# Mutations in a minibinder against a gene transfer agent family protein

The starting design was a helical minibinder of 90 residues, modelled with its first helix lying across a largely helical face of a gene transfer agent family protein. All structures and binding outcomes were computed, and none was measured experimentally.

Target sequence: MSDAPTHRQFFGDTERNFRLKPELVTELERITGAGIGGLSRRFFAGDFRHAELLGVIRLGLIGGGEDPETAAALIDAYAAPRPLMELYPIAVGILEVLMFGKVSTDEE

Starting design: SEKERILELRREWLLEFAKNMSDLMKEYMKRLVEEDDDDDLEEEAIEIKETLELLLDAMEQADNKSFDKIFQEFQKYYSSAFRRLRKRKQ

Backbone model:
Amino acid sequence: MSDAPTHRQFFGDTERNFRLKPELVTELERITGAGIGGLSRRFFAGDFRHAELLGVIRLGLIGGGEDPETAAALIDAYAAPRPLMELYPIAVGILEVLMFGKVSTDEE
Amino acid sequence: SEKERILELRREWLLEFAKNMSDLMKEYMKRLVEEDDDDDLEEEAIEIKETLELLLDAMEQADNKSFDKIFQEFQKYYSSAFRRLRKRKQ
Repeated sequence: MSDAPTHRQFFGDTERNFRLKPELVTELERITGAGIGGLSRRFFAGDFRHAELLGVIRLGLIGGGEDPETAAALIDAYAAPRPLMELYPIAVGILEVLMFGKVSTDEE
Repeated sequence: SEKERILELRREWLLEFAKNMSDLMKEYMKRLVEEDDDDDLEEEAIEIKETLELLLDAMEQADNKSFDKIFQEFQKYYSSAFRRLRKRKQ
């Protein structure tokens, strides 16, 4: 099965996968009260709530393969105590692949 | 075409994001310079500002294929610059 586009980057202590599968997009919309299109637009424009930022990263970790308890622990250890300047690019990376797919320049 | 519209929209969103990151870095550096009268810090802040501006200009002028490479360089540079500046606060 071909997986949905995955964002991969260093997070905390190692490289990690982030991916928002359809059921996780639905969950993100539920916990934030926002539609994914508007939420994504607001993130790129720099307009987001702290809980929305952490939610994107947490759900991205789950979709990337972490169980929910591990994802929550990773947020507590490596996201919640960190400056927003570090977290913002992570969330945008997750939402970018969600919104646009892997837009490779290798394709014609 | 639909692909071309999608690529252009993605470029617009990523460029806006990159401008936001550049603005955040400038504000962060301004505060660091205000807190510490250090000529080396001020010189580094000018260098970072100029480099980010050059990368933003290059992104604005690039075609869609070149845009991705320049954006990746922007992100690498941003991350490296932020780490260096954070070490100064330790």

On binder helix 1, W13 lay among target S40, R41, F44, M99 and F100, while F17 and M21 met target Y88 and P89. Binder R10 and E16 formed salt bridges with target E96 and R41, respectively, and binder N20 hydrogen-bonded to target Y88 and the backbone of F44 and A45. Binder L24 and Y28, with Y78 and F82 from helix 3, surrounded target M85. Each mutant was built on and compared with the best design so far, called the template.

Mutant 1. With M21L and S79R, the binder was predicted to bind more tightly. On helix 1, leucine kept methionine's contacts with target Y88 and P89, while position 79 on helix 3 made no lasting target contact before or after. A less flexible hydrophobic side chain may have suited those rings, but the contacts did not explain the gain, and neither mutation was tested alone. This mutant became the template.

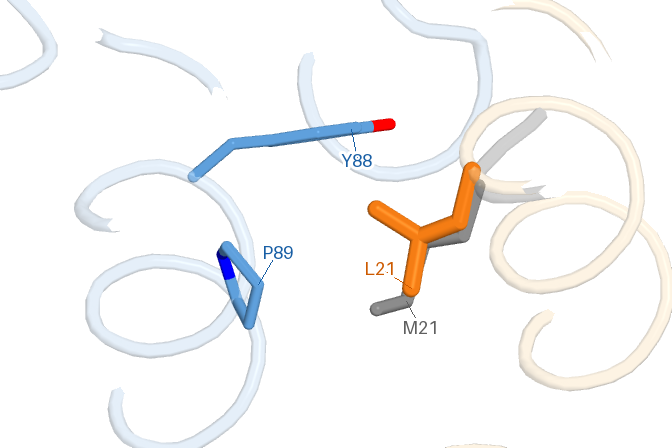
M21L beside target Y88 and P89, with the old side chain in gray, the new one in orange and target residues in blue. In every panel, a dashed line is a polar contact in that particular model; the text goes by what most predictions agree on, which may be fewer bonds.

Mutant 2. F17Y left predicted binding about the same. Tyrosine met target Y88, P89 and V92 as phenylalanine had, and its hydroxyl gained no hydrogen bond to the target. Elsewhere, binder L21 lost contact with target P89, and binder R86 with target P83. The template was retained.

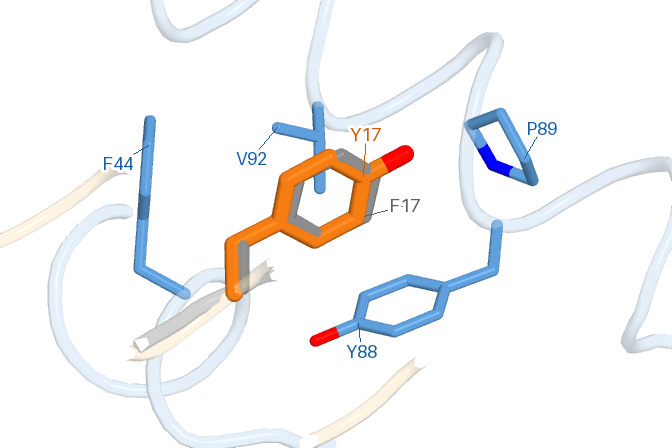
F17Y with target F44, Y88, P89 and V92.

Mutant 3. Y78F weakened predicted binding. In the template, this helix 3 tyrosine both touched target M85 and hydrogen-bonded to its backbone. Phenylalanine kept the contact but lacked the hydroxyl for the bond, and binder Y28 also lost touch with M85. These losses may have mattered because nothing new offset them. The mutation was dropped.

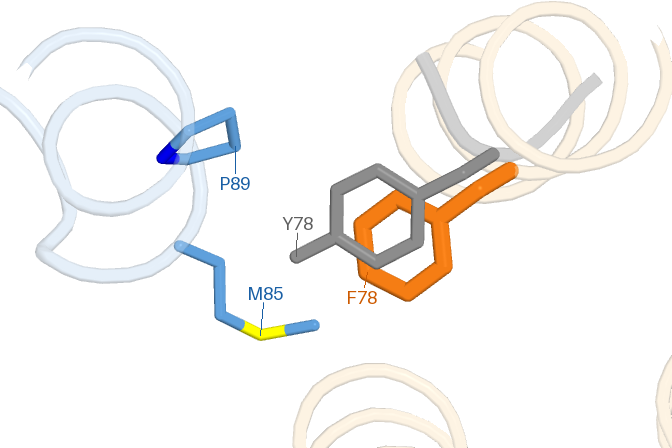
Y78F with target M85 and P89.

Mutant 4. Y28F made no appreciable difference to predicted binding. Either ring at this helix 1 position rested against target M85, suggesting that the hydroxyl contributed little. The template stayed as it was.

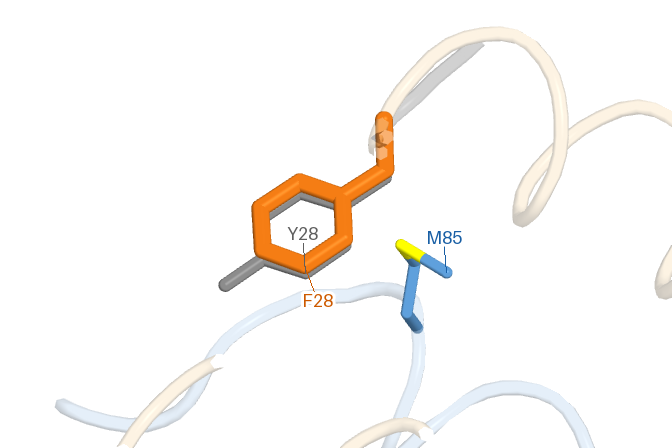
Y28F beside target M85.

Mutant 5. The L24F mutant was predicted to bind about as tightly as the template. Leucine had reached from helix 1 to target M85 and Y88, whereas phenylalanine reached only M85. Binder M25, Y28 and Y78 all lost contact with M85, so the larger ring may simply have taken over from its neighbours. It was not adopted.

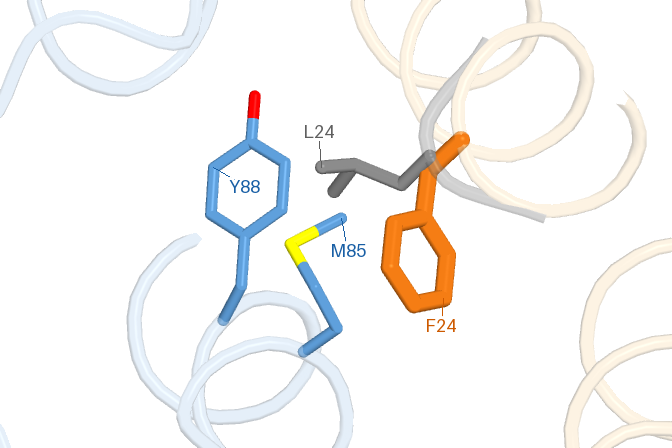
L24F with target M85 and Y88.

Mutant 6. After N20Y, the binder was predicted to bind more weakly. Asparagine's hydrogen bonds to target Y88 and the backbone of F44 and A45 gave way to a ring lying against G46 and Y88. Binder F17 gained contact with target F44, but a bulky residue was probably a poor substitute for a small polar one so near the target backbone. N20 was kept.

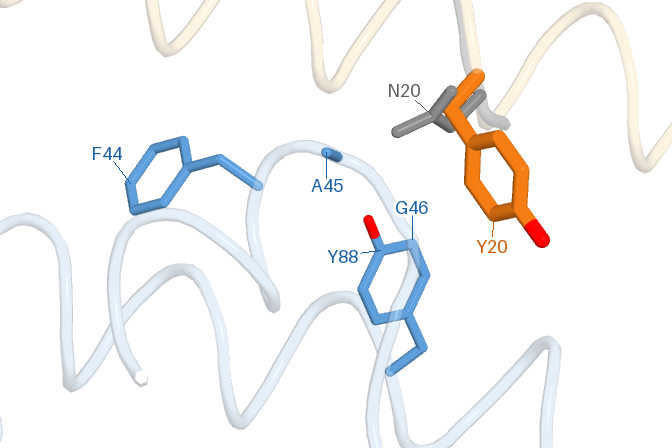
N20Y with target F44, A45, G46 and Y88.

Mutant 7. Y78I tightened predicted binding. Isoleucine touched target M85 without tyrosine's backbone hydrogen bond, and helix 1 adjusted: L21 exchanged target Y88 for M85, L24 gained target L84, and Y28 lost M85. Binder N20 now lay against target Y88 instead of hydrogen-bonding to it. Since Y78F had also removed the bond to M85, shape seemed the deciding factor, with a compact, branched residue perhaps letting the helices settle better around the methionine. This mutant became the template.

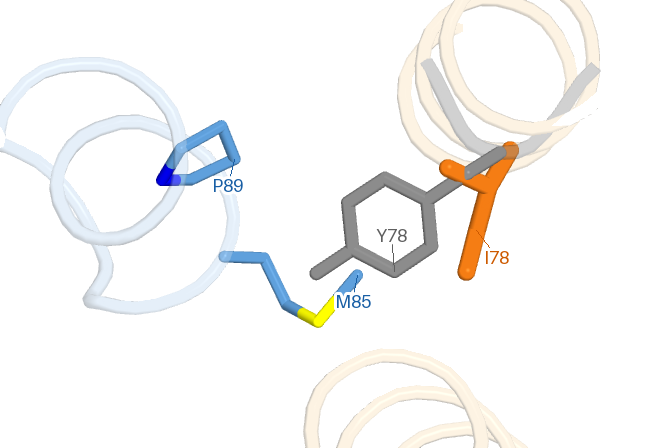
Y78I with target M85 and P89.

Mutant 8. F17Y, made on the new template, again left predicted binding essentially unchanged. The ring kept target Y88, P89 and V92, and the residue added a contact and a backbone-to-backbone hydrogen bond with target F44. That bond did not involve the hydroxyl. Binder R86 lost contact with target P83, and the mutation was not carried forward.

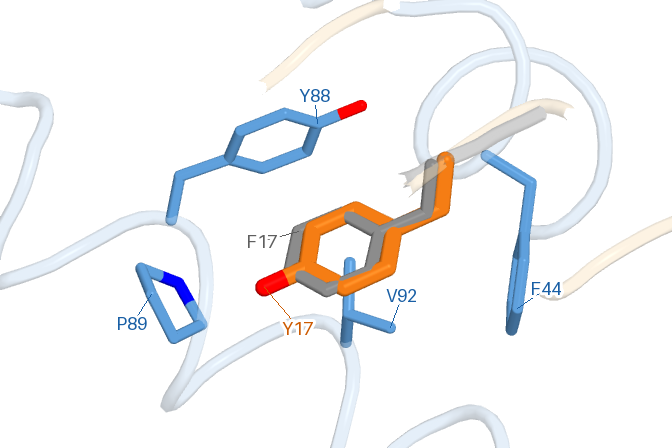
F17Y with target F44, Y88, P89 and V92.

Mutant 9. The pair R10S and L24M was predicted to bind more weakly. Serine, early in helix 1, still touched target F100 but lost arginine's salt bridge to E96 and its reach to V103. Methionine preserved leucine's contacts with target L84, M85 and Y88. The contacts pointed to R10S, although the two effects were not separated. Both mutations were discarded.

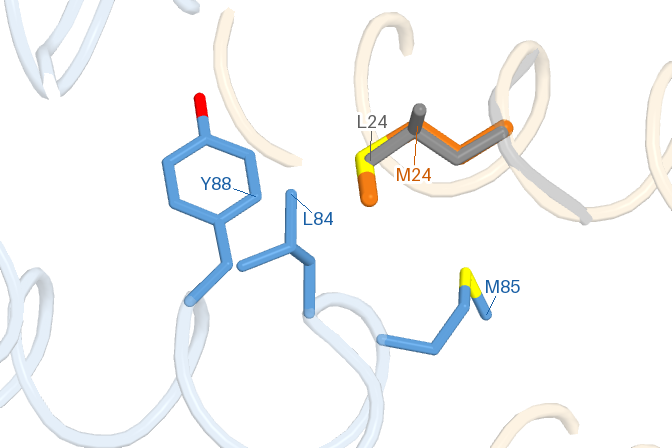
L24M with target L84, M85 and Y88.

Mutant 10. Combining R10S with N20D weakened predicted binding greatly. The complex could not be modelled reliably, so new contacts were unknown. Serine could not reproduce the salt bridge to target E96, and aspartate, unlike asparagine, could not donate hydrogen bonds to the backbone carbonyls around target F44 and A45. Disturbing both polar sites may have been too costly. The template was retained.

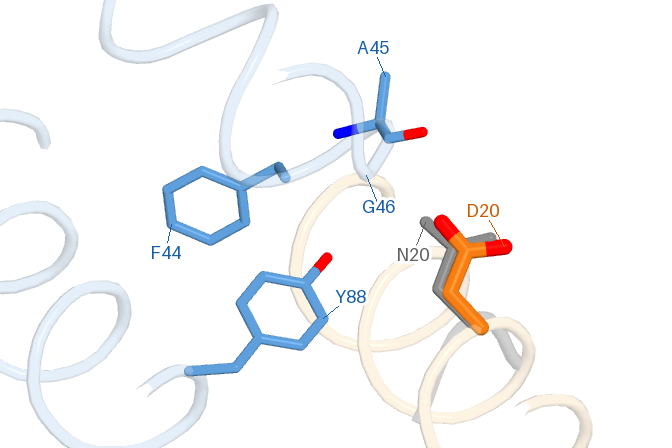
N20D, laid onto the earlier design's pose, with target F44, A45, G46 and Y88.

Mutant 11. E16I with K65F gave weaker predicted binding. On helix 1, isoleucine kept only target A45, losing glutamate's contact with F44 and its salt bridge to R41. On helix 3, phenylalanine rested against target T105, which lysine had only grazed. Binder N20 and L24 also lost contact with target Y88 and L84, respectively. A β-branched residue may have fitted helix 1 poorly, but neither mutation was isolated, and neither was kept.

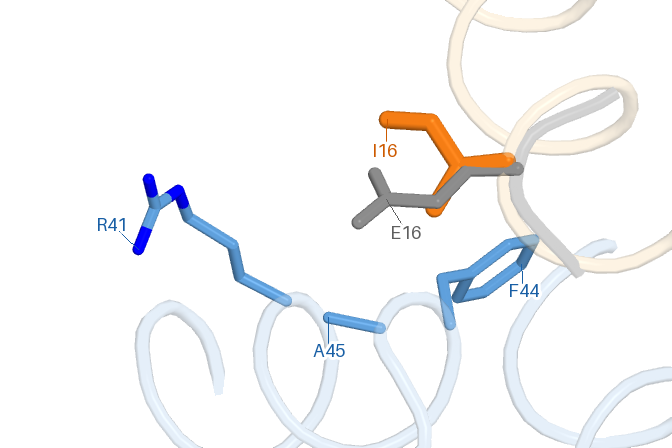
E16I with target R41, F44 and A45.

Mutant 12. F17V and L24M together were predicted to bind more weakly. Valine kept target Y88 and V92 and gained F44 but no longer reached P89, while methionine lost target L84. Binder W13 lost target S40, although N20 regained its hydrogen bond and L21 its contact with target Y88. Valine may have underfilled a site that had accepted both aromatic rings, but L24M could also have contributed. The template did not change.

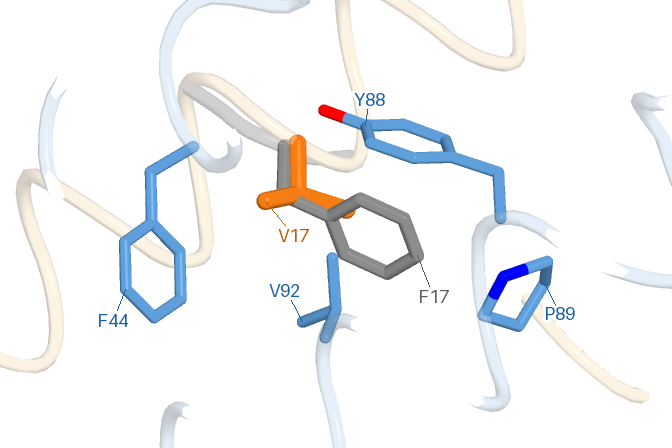
F17V with target F44, Y88, P89 and V92.

Mutant 13. With E16M and F82V, predicted binding became far weaker. Methionine still touched target R41, F44 and A45 but could not form the salt bridge. On helix 3, phenylalanine had covered target P83, M85 and E86, whereas valine merely brushed M85 and E86. Binder L24 lost target L84 and I78 lost target M85, though F17 gained a backbone hydrogen bond to target F44. The losses suggested a loosened grip around M85. Both mutations were dropped.

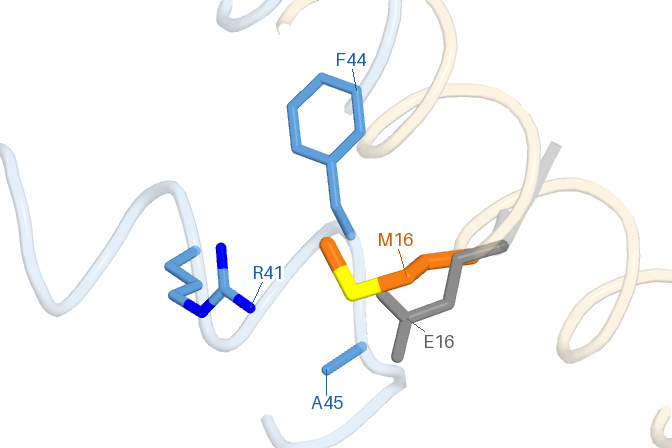
E16M with target R41, F44 and A45.

Mutant 14. W13F plus L24A was predicted to bind more weakly. Phenylalanine kept tryptophan's contacts with target R41, F44, M99 and F100 but lost S40. Alanine lost target L84 and Y88 and scarcely reached M85. Binder N20 regained its hydrogen bond to target Y88, yet both mutations removed hydrophobic bulk, and either could have caused the decline. Neither was adopted.

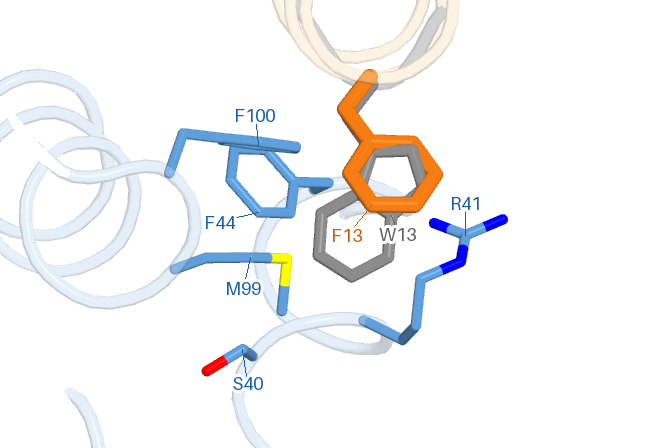
W13F with target S40, R41, F44, M99 and F100.

Mutant 15. E16M with N20S left predicted binding roughly level. Methionine touched only target F44, with no salt bridge to R41. Serine replaced asparagine's bonds to the target backbone with one to Y88. Binder F17 gained a contact and a backbone hydrogen bond with target F44, and L21 regained target Y88, possibly compensating. This implicated F82V in mutant 13, unless N20S had masked a cost of E16M. The template was retained.

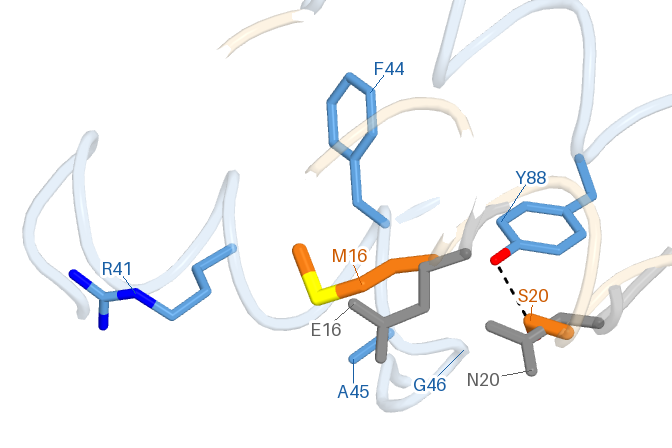
N20S and E16M with target R41, F44, A45, G46 and Y88.

Mutant 16. D23K with F82W was predicted to bind more tightly. Position 23 on helix 1 had no lasting target contact as either residue. Tryptophan kept phenylalanine's contacts with target P83, M85 and E86 and added a hydrogen bond to E86, which its indole NH can donate, while binder R86 lost target P83. F82W was the likelier contributor, but an effect of the charge reversal at 23 was not excluded. Both mutations were kept.

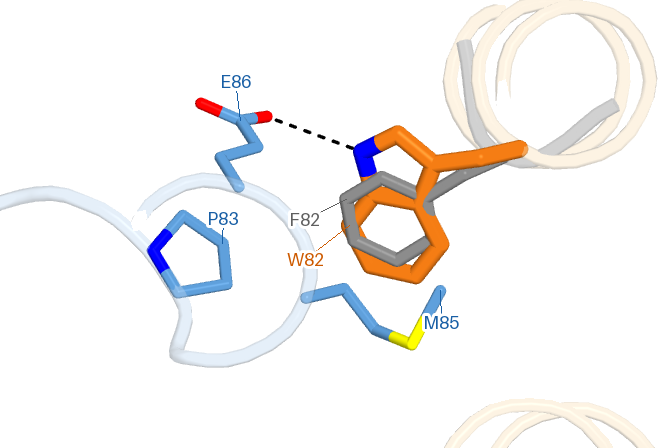
F82W with target P83, M85 and E86.

The best design was mutant 16, carrying M21L, D23K, Y78I, S79R and F82W. Its interface was modelled with confidence, and it was predicted to bind far more tightly than the starting design.

Final design: SEKERILELRREWLLEFAKNLSKLMKEYMKRLVEEDDDDDLEEEAIEIKETLELLLDAMEQADNKSFDKIFQEFQKYIRSAWRRLRKRKQ

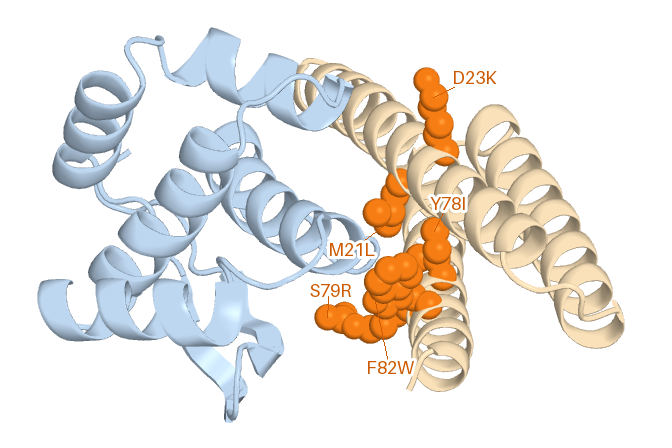
The final complex, with the target in pale blue, the binder in pale orange and side chains that differ from the start as orange spheres.

Overall, the predictions favored a hydrophobic face on binder helix 1, with tryptophan at 13 against target F44, M99 and F100, and an aromatic ring at 17 against target Y88, P89 and V92. Around target M85, they favored leucine at binder positions 21 and 24, isoleucine rather than a ring at 78, and a large aromatic at 82, preferably one able to hydrogen-bond to target E86. Among polar positions, they favored arginine at 10 facing target E96 and a small, neutral hydrogen-bond donor at 20. The salt bridge from binder E16 to target R41 appeared dispensable and was absent from the final model. The changes to avoid were phenylalanine at 78, tyrosine at 20 and, on the less certain evidence of paired mutations, aspartate at 20, isoleucine at 16, methionine at 24 and smaller side chains at 10, 13, 17, 24 and 82.